Student: What surface does this minibinder cover on its target, a DUF4828 domain-containing protein from Lacticaseibacillus?

Target: MHNLIKGLKNSVPHRHHRHGNPAPTPMETLAQQYTGRYAFLDELTNKTHQIVVSKDLAIKIDGRVLPGTVTGISTDRLTFLDHYGYQLIITNGESGPTKVYDEAEDTTYNIIAPTTPTDES

Starting binder: EEEEETEEERFRRFKELLAALRRGDPEEFKRRYLEMAPELPGFFRSRFKRMIKRAAKREGREAFIELIQ

Modelled complex:
Amino acid sequence: MHNLIKGLKNSVPHRHHRHGNPAPTPMETLAQQYTGRYAFLDELTNKTHQIVVSKDLAIKIDGRVLPGTVTGISTDRLTFLDHYGYQLIITNGESGPTKVYDEAEDTTYNIIAPTTPTDES
Amino acid sequence: EEEEETEEERFRRFKELLAALRRGDPEEFKRRYLEMAPELPGFFRSRFKRMIKRAAKREGREAFIELIQ
């Protein structure tokens, strides 16, 4: 069923399925690149914190929701505007998010391995 | 049902804390800070402290930073 010559019209784009399972939207595809549970080190306190980005792009830090909304998303970064008007910017790398800039603190945190895997239990 | 502090109410309390800072009222500033900071866990408390320290410097109230050590 797959085309092997570019001159053949691509058989119905693979994102369009025949069985009733809907394909992800472009936004859902971008969101998946950021969705996950990550850790970062706050060097001033020497404490590791957890940041969770959900599939609907809610952001939690240490289990607490950061009120706000996503204002921009691309393959390179996700921009989130908190309720007080400060940006949180997550920079994406080849293996997932690598940095979090918090405008409220004017601080960039490096993402490290998560402290608690989400797929346990 | 659990009573929720609205995002609007939290923002109002933050603005009132900043207003005490701008007025240069150390007792009100300290009281308002100490009421809000313990409600915030972990990273959020540290973030809040750093936000308020930055605000104090902007307002020329660096001496107030000692009040929230």
């Amino acid at each position: 069923m797959h085309n092997l010559i570019k001159g053949l019209k691509n058989s119905v784009p693979h994102r369009h399925h025949r069985h009733g399972n809907p394909a992800p939207t472009p936004m859902e595809t971008l969101a998946q690149q950021y969705t996950g549970r990550y850790a970062f080190l706050d060097e001033l306190t020497n404490k590791t914190h957890q940041i969770v980005v959900s599939k609907d792009l809610a952001i939690k830090i240490d289990g607490r929701v950061l009120p706000g909304t996503v204002t921009g998303i691309s393959t390179d970064r996700l921009t989130f505007l908190d309720h007080y008007g400060y940006q949180l910017i997550i920079t994406n790398g080849e293996s997932g998010p690598t940095k979090v800039y918090d405008e409220a603190e004017d601080t960039t945190y490096n993402i490290i391995a998560p402290t608690t895997p989400t797929d346990e239990s | 049902e659990e009573e929720e502090e609205t995002e609007e109410e939290r923002f109002r309390r933050f603005k009132e804390l900043l207003a005490a800072l701008r007025r240069g009222d150390p007792e009100e500033f300290k009281r308002r800070y100490l009421e809000m900071a313990p409600e915030l866990p972990g990273f959020f408390r540290s973030r809040f402290k750093r936000m308020i320290k930055r605000a104090a410097k902007r307002e020329g109230r660096e001496a107030f930073i000692e009040l929230i050590q």

Tutor: Mostly strands and loops, where hydrophobic target residues such as F40, I61 and Y84 mix with the acidic D82, D102 and E105. The binder's first and third helices make most of the contacts. All structures and binding changes here are computed, not measured in a lab.

Student: The starting design is our reference. The first trial is E8S+L40F+P41T, where only P41 has a steady contact, with target R64. What's the effect on binding?

Tutor: Negative, as predicted, with no reliable pose. Proline may help shape that binder loop, but the edits can't be separated.

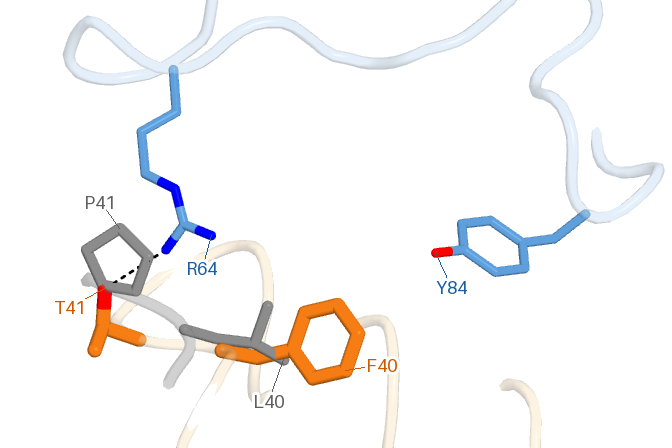
P41T and L40F near target R64 and Y84, with old side chains gray, new ones orange and target residues blue. Here and below, any dashes link polar atoms that lie close in one sampled model; the text follows the consensus of the predictions, so the two can differ.

Student: Does E7M+E8G+R47M+R54M make a better binder? E7 touches target P67 and H83, R47 salt-bridges D82 and D102, and R54 hydrogen-bonds to A104's backbone.

Tutor: No, a worse one is predicted, and its placement is uncertain. Methionine cannot form those salt bridges, which may contribute.

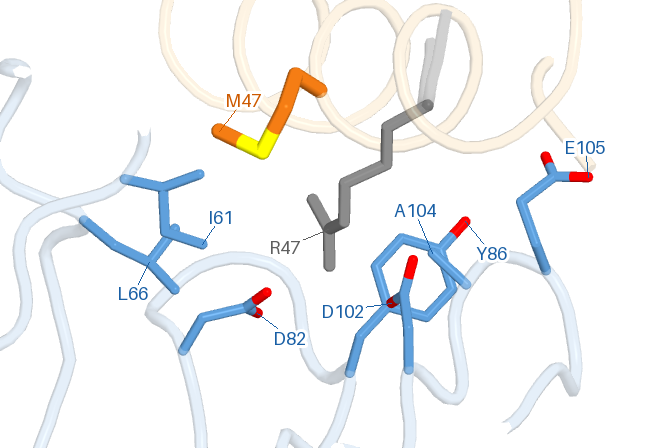
R47M near target D82, D102 and E105.

Student: Is E39R+R47W worth it? E39 grazes target R64, and R47 pairs with the two aspartates.

Tutor: Probably not; predicted binding falls sharply, without a clear pose. A bulky, neutral tryptophan seems ill-suited to that acidic site.

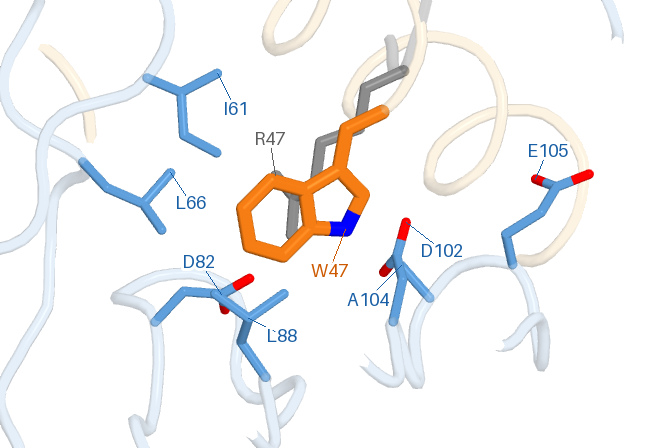
R47W near target D82, D102 and E105.

Student: What about E7D+R10K+F11M+R50D? Besides E7's contacts, R10 brushes target Y84, F11 lies against H83 and Y84, and R50 salt-bridges D42 and E105.

Tutor: The predicted effect is strongly negative, with no dependable pose. Aspartate could repel the target acids that R50 attracts.

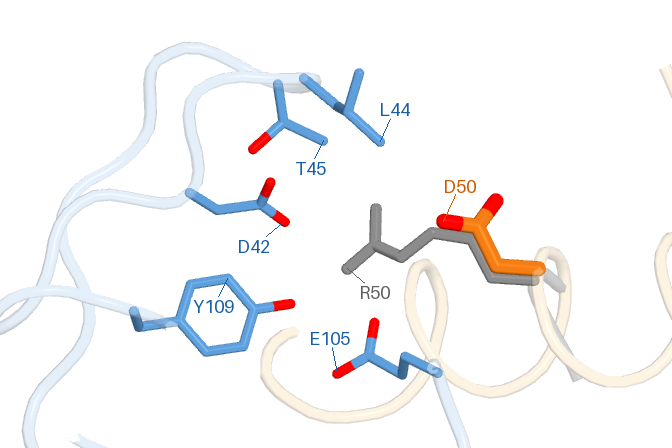
R50D, overlaid on the reference pose, near target D42 and E105.

Student: Does E7A+G42P+R47Y+R54M improve it? G42 skims target H49, and the others contact the target's H83, aspartates and A104, respectively.

Tutor: No, it is predicted to be much worse, and it never settles convincingly. R47's charge is gone again, though proline could also strain the binder's loop.

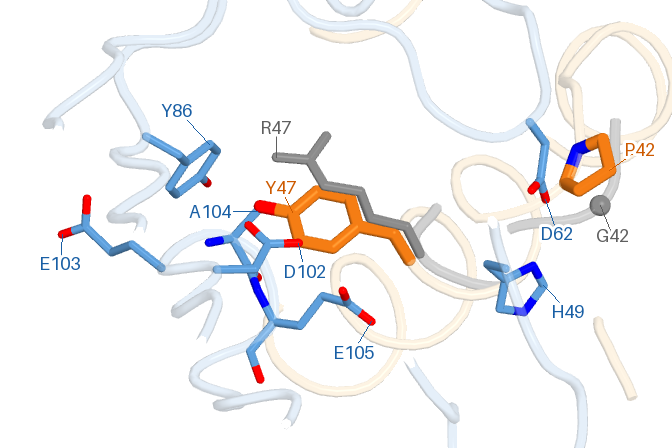
R47Y and G42P, overlaid on the reference pose, near target H49 and D102.

Student: Is F44I+R54N worthwhile? F44 rests on target I61, R64 and L66, and R54 reaches A104, E105 and D106.

Tutor: Unlikely; a steep drop is predicted, with no trustworthy pose. Branched isoleucine may fit poorly, or asparagine may be too short.

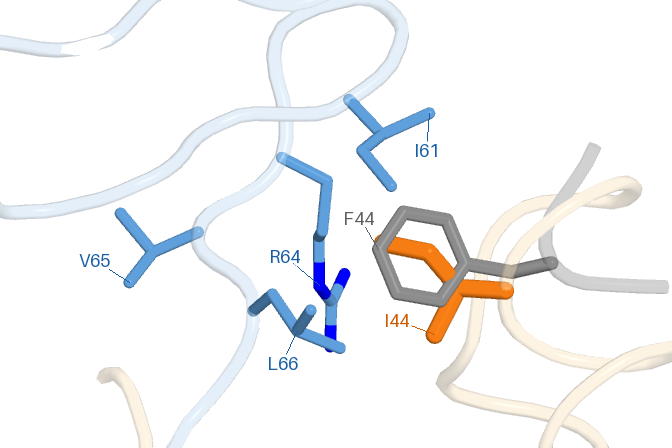
F44I near target I61, R64 and L66.

Student: What does F43I+F44K+R54M do? F43 nestles among target F40, H49, I61 and Y109, next to F44's patch, and R54 bonds to A104.

Tutor: The prediction is strongly negative and the pose unresolved. Losing both rings probably undermines the hydrophobic packing.

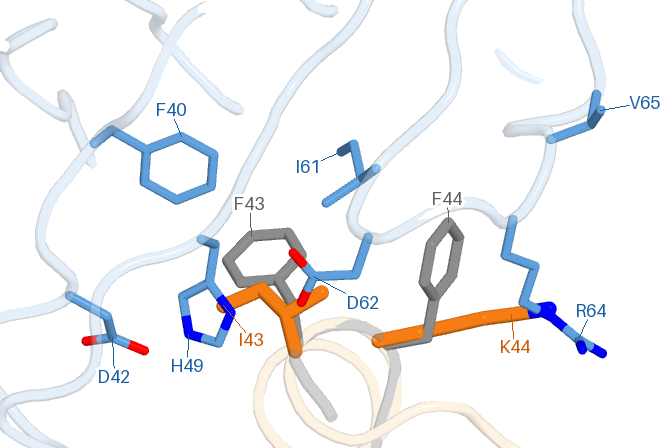
F43I and F44K, overlaid on the reference pose, near target F40, I61 and R64.

Student: Does R10V+R50S give a better binder? R10 hardly reaches target Y84, while R50 has its salt bridges to D42 and E105.

Tutor: Yes, in the prediction, and it becomes the reference. V10 stays marginal. Binder S50 and S46 hydrogen-bond to target E105, and R47 packs against D102. A small serine may let the helix settle better, though neither edit is tested alone.

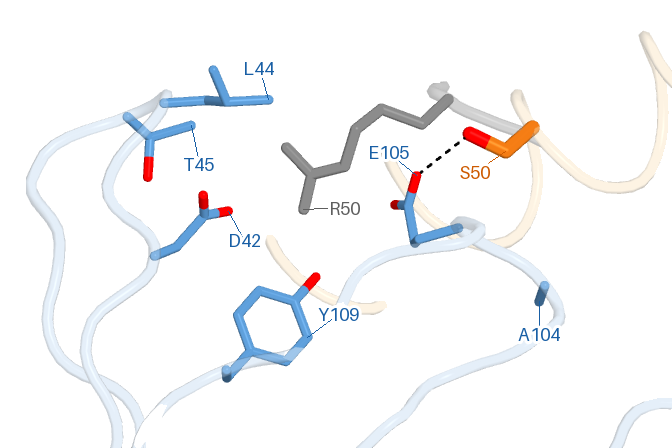
R50S near target D42, E105 and Y109.

Student: Is E7D+F44S worth making? E7 now lies against target V65 and P67, and F44 still covers I61 and L66.

Tutor: Probably not; predicted binding drops heavily, with no credible pose. Serine likely leaves that hydrophobic patch uncovered.

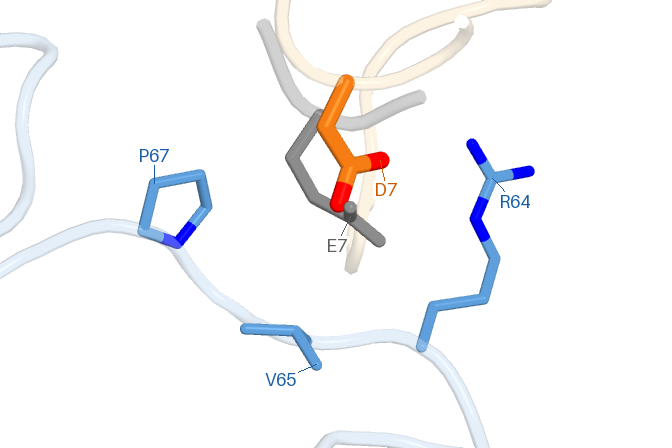
E7D near target R64, V65 and P67.

Student: What's the effect of F43Y+S46H+S50R+R54K? F43 fills its pocket, both serines bond to target E105, and R54 touches Y86, E103 and A104.

Tutor: Neutral, by prediction, so the reference stays. Y43 adds hydrogen bonds to target D62 and D102, H46 keeps the E105 bond, and K54 salt-bridges D106. But R50 only packs against E105, and binder F48 and M51 lose contacts, so gains and losses may cancel.

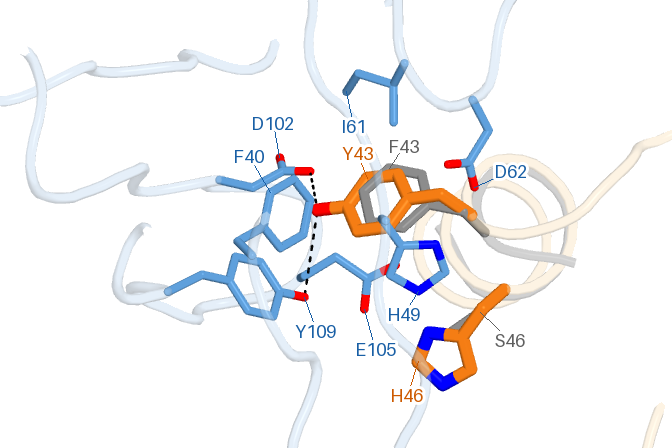
F43Y and S46H near target D62, D102 and E105.

Student: Does E7Q+V10I+R47S+F48I help? E7 touches target V65 and P67, V10 very little, R47 the aspartates, and F48 Y84.

Tutor: No, a far worse binder is predicted, with no settled pose. Serine's inability to replace R47's salt bridges is a plausible cause.

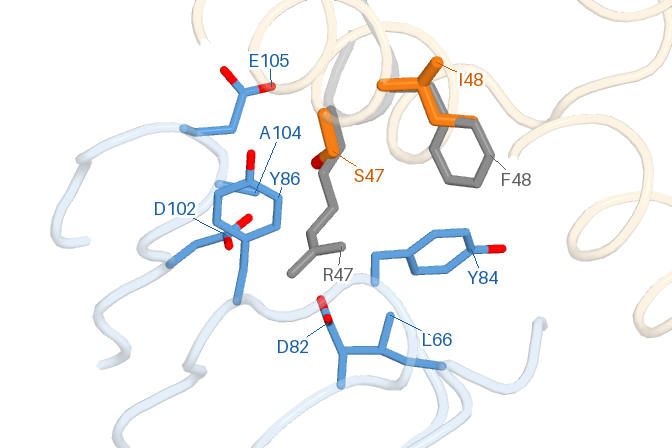
R47S and F48I, overlaid on the reference pose, near target D82, Y84 and D102.

Student: Is F44Y+R47K worth it? F44 sits on target I61 and L66, and R47 bridges D82 and D102.

Tutor: Probably not; a large loss is predicted, and the pose is unreliable. Lysine keeps the charge but lacks arginine's broad, flat hydrogen-bonding group. Tyrosine's hydroxyl might also clash.

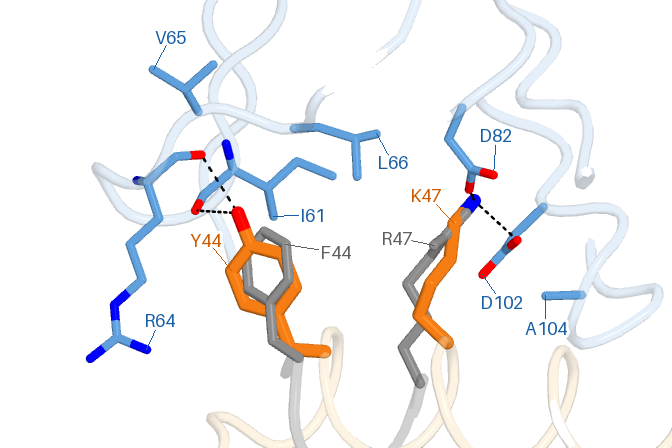
R47K and F44Y near target I61, D82 and D102.

Student: And the effect of F14V+F43Q? F14 leans on target Y84, and F43 on the pocket around F40.

Tutor: Strongly negative in the prediction, with no clear placement. Both edits remove aromatic packing, so either could be responsible.

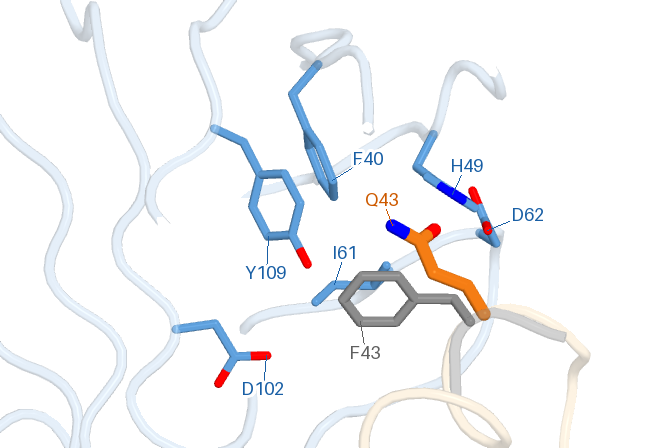
F43Q, overlaid on the reference pose, near target F40, H49 and Y109.

Student: Is it better with F14E+S50R+R54K? F14 contacts target Y84, S50 contacts E105, and R54 contacts Y86 and A104.

Tutor: No, it is predicted to be far worse, without a convincing pose. S50R and R54K both appear in the neutral trial, so suspicion falls on F14E, which swaps a packed ring for a charge.

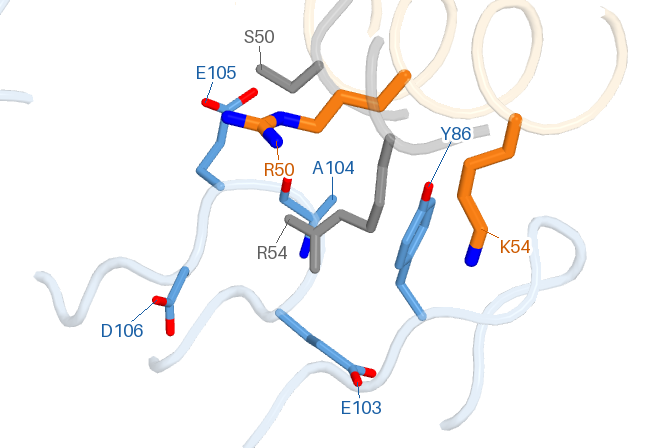
S50R and R54K near target Y86, E105 and D106.

Student: Is F14Y+F43Y+F44M+R54K worthwhile? The old residues cover target Y84, the F40 pocket, the I61 patch and A104, respectively.

Tutor: Probably, yes. A gain is predicted, making this the reference. Y14 stays on target Y84, M44 on I61, and K54 salt-bridges D106. Y43 keeps its packing and hydrogen-bonds to D62, D102 and Y109. Tyrosine seems to suit a pocket with polar edges, but the neutral trial has it too, so it can't take sole credit.

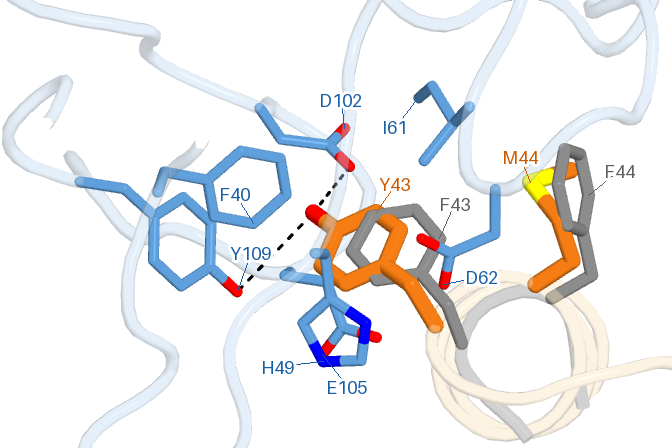
F43Y and F44M near target I61, D102 and Y109.

Student: What's the effect of E5L+T6S+P41K+A55E? E5 has no steady contact, T6 grazes target R64, P41 packs against it, and A55 brushes Y86.

Tutor: Positive, as predicted, so these edits carry forward. L5 makes a backbone hydrogen bond to target R64, and E55 hydrogen-bonds to Y86; both may secure the interface's edges. S6 stays marginal and K41 has no steady contact, so this proline is replaceable here.

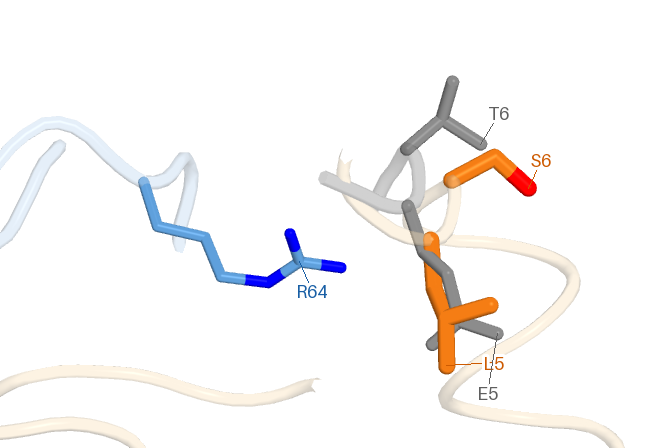
E5L and T6S near target R64.

Student: Does L17V+L34E+P38R make a better binder? None of the three steadily touches the target.

Tutor: Yes, the prediction improves, and this becomes the reference. The new residues make no steady contact either, so the contacts don't explain the gain. An effect on the binder's own fold is possible.

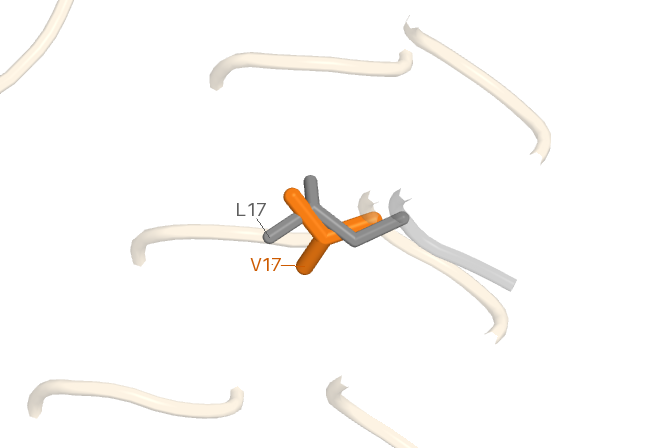
L17V, with no target residue close enough to draw.

Student: Which design is best overall?

Tutor: That last one, predicted to bind far better than the start, with a confidently modelled interface. It carries R10V+R50S, F14Y+F43Y+F44M+R54K, E5L+T6S+P41K+A55E and L17V+L34E+P38R.

Final binder: EEEELSEEEVFRRYKEVLAALRRGDPEEFKRRYEEMARELKGYMRSRFKSMIKKEAKREGREAFIELIQ

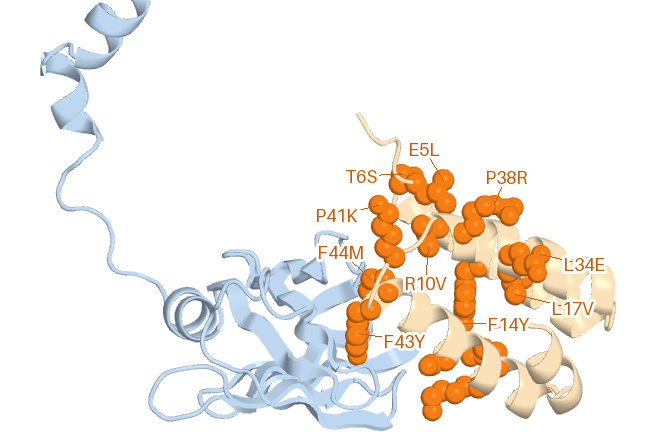
The final complex, with the target pale blue, the binder pale orange and side chains that differ from the start as orange spheres.

Student: So what does this target want from a binder?

Tutor: The predictions favor arginine at binder position 47, facing target D82 and D102, and an aromatic ring at 43, in the pocket of target F40, H49, I61 and Y109, where tyrosine adds hydrogen bonds. They favor methionine or phenylalanine at 44 against target I61, and rings at 11, 14 and 48 around target Y84. At the edges, serines at 46 and 50 suit target E105, while M51, K54 and E55 meet target Y86.

They argue against replacing R47, even with lysine, removing the ring at 14 or 43, putting isoleucine, lysine, serine or tyrosine at 44, or placing an acid at 50. Since every trial combines edits, each of these preferences remains an inference.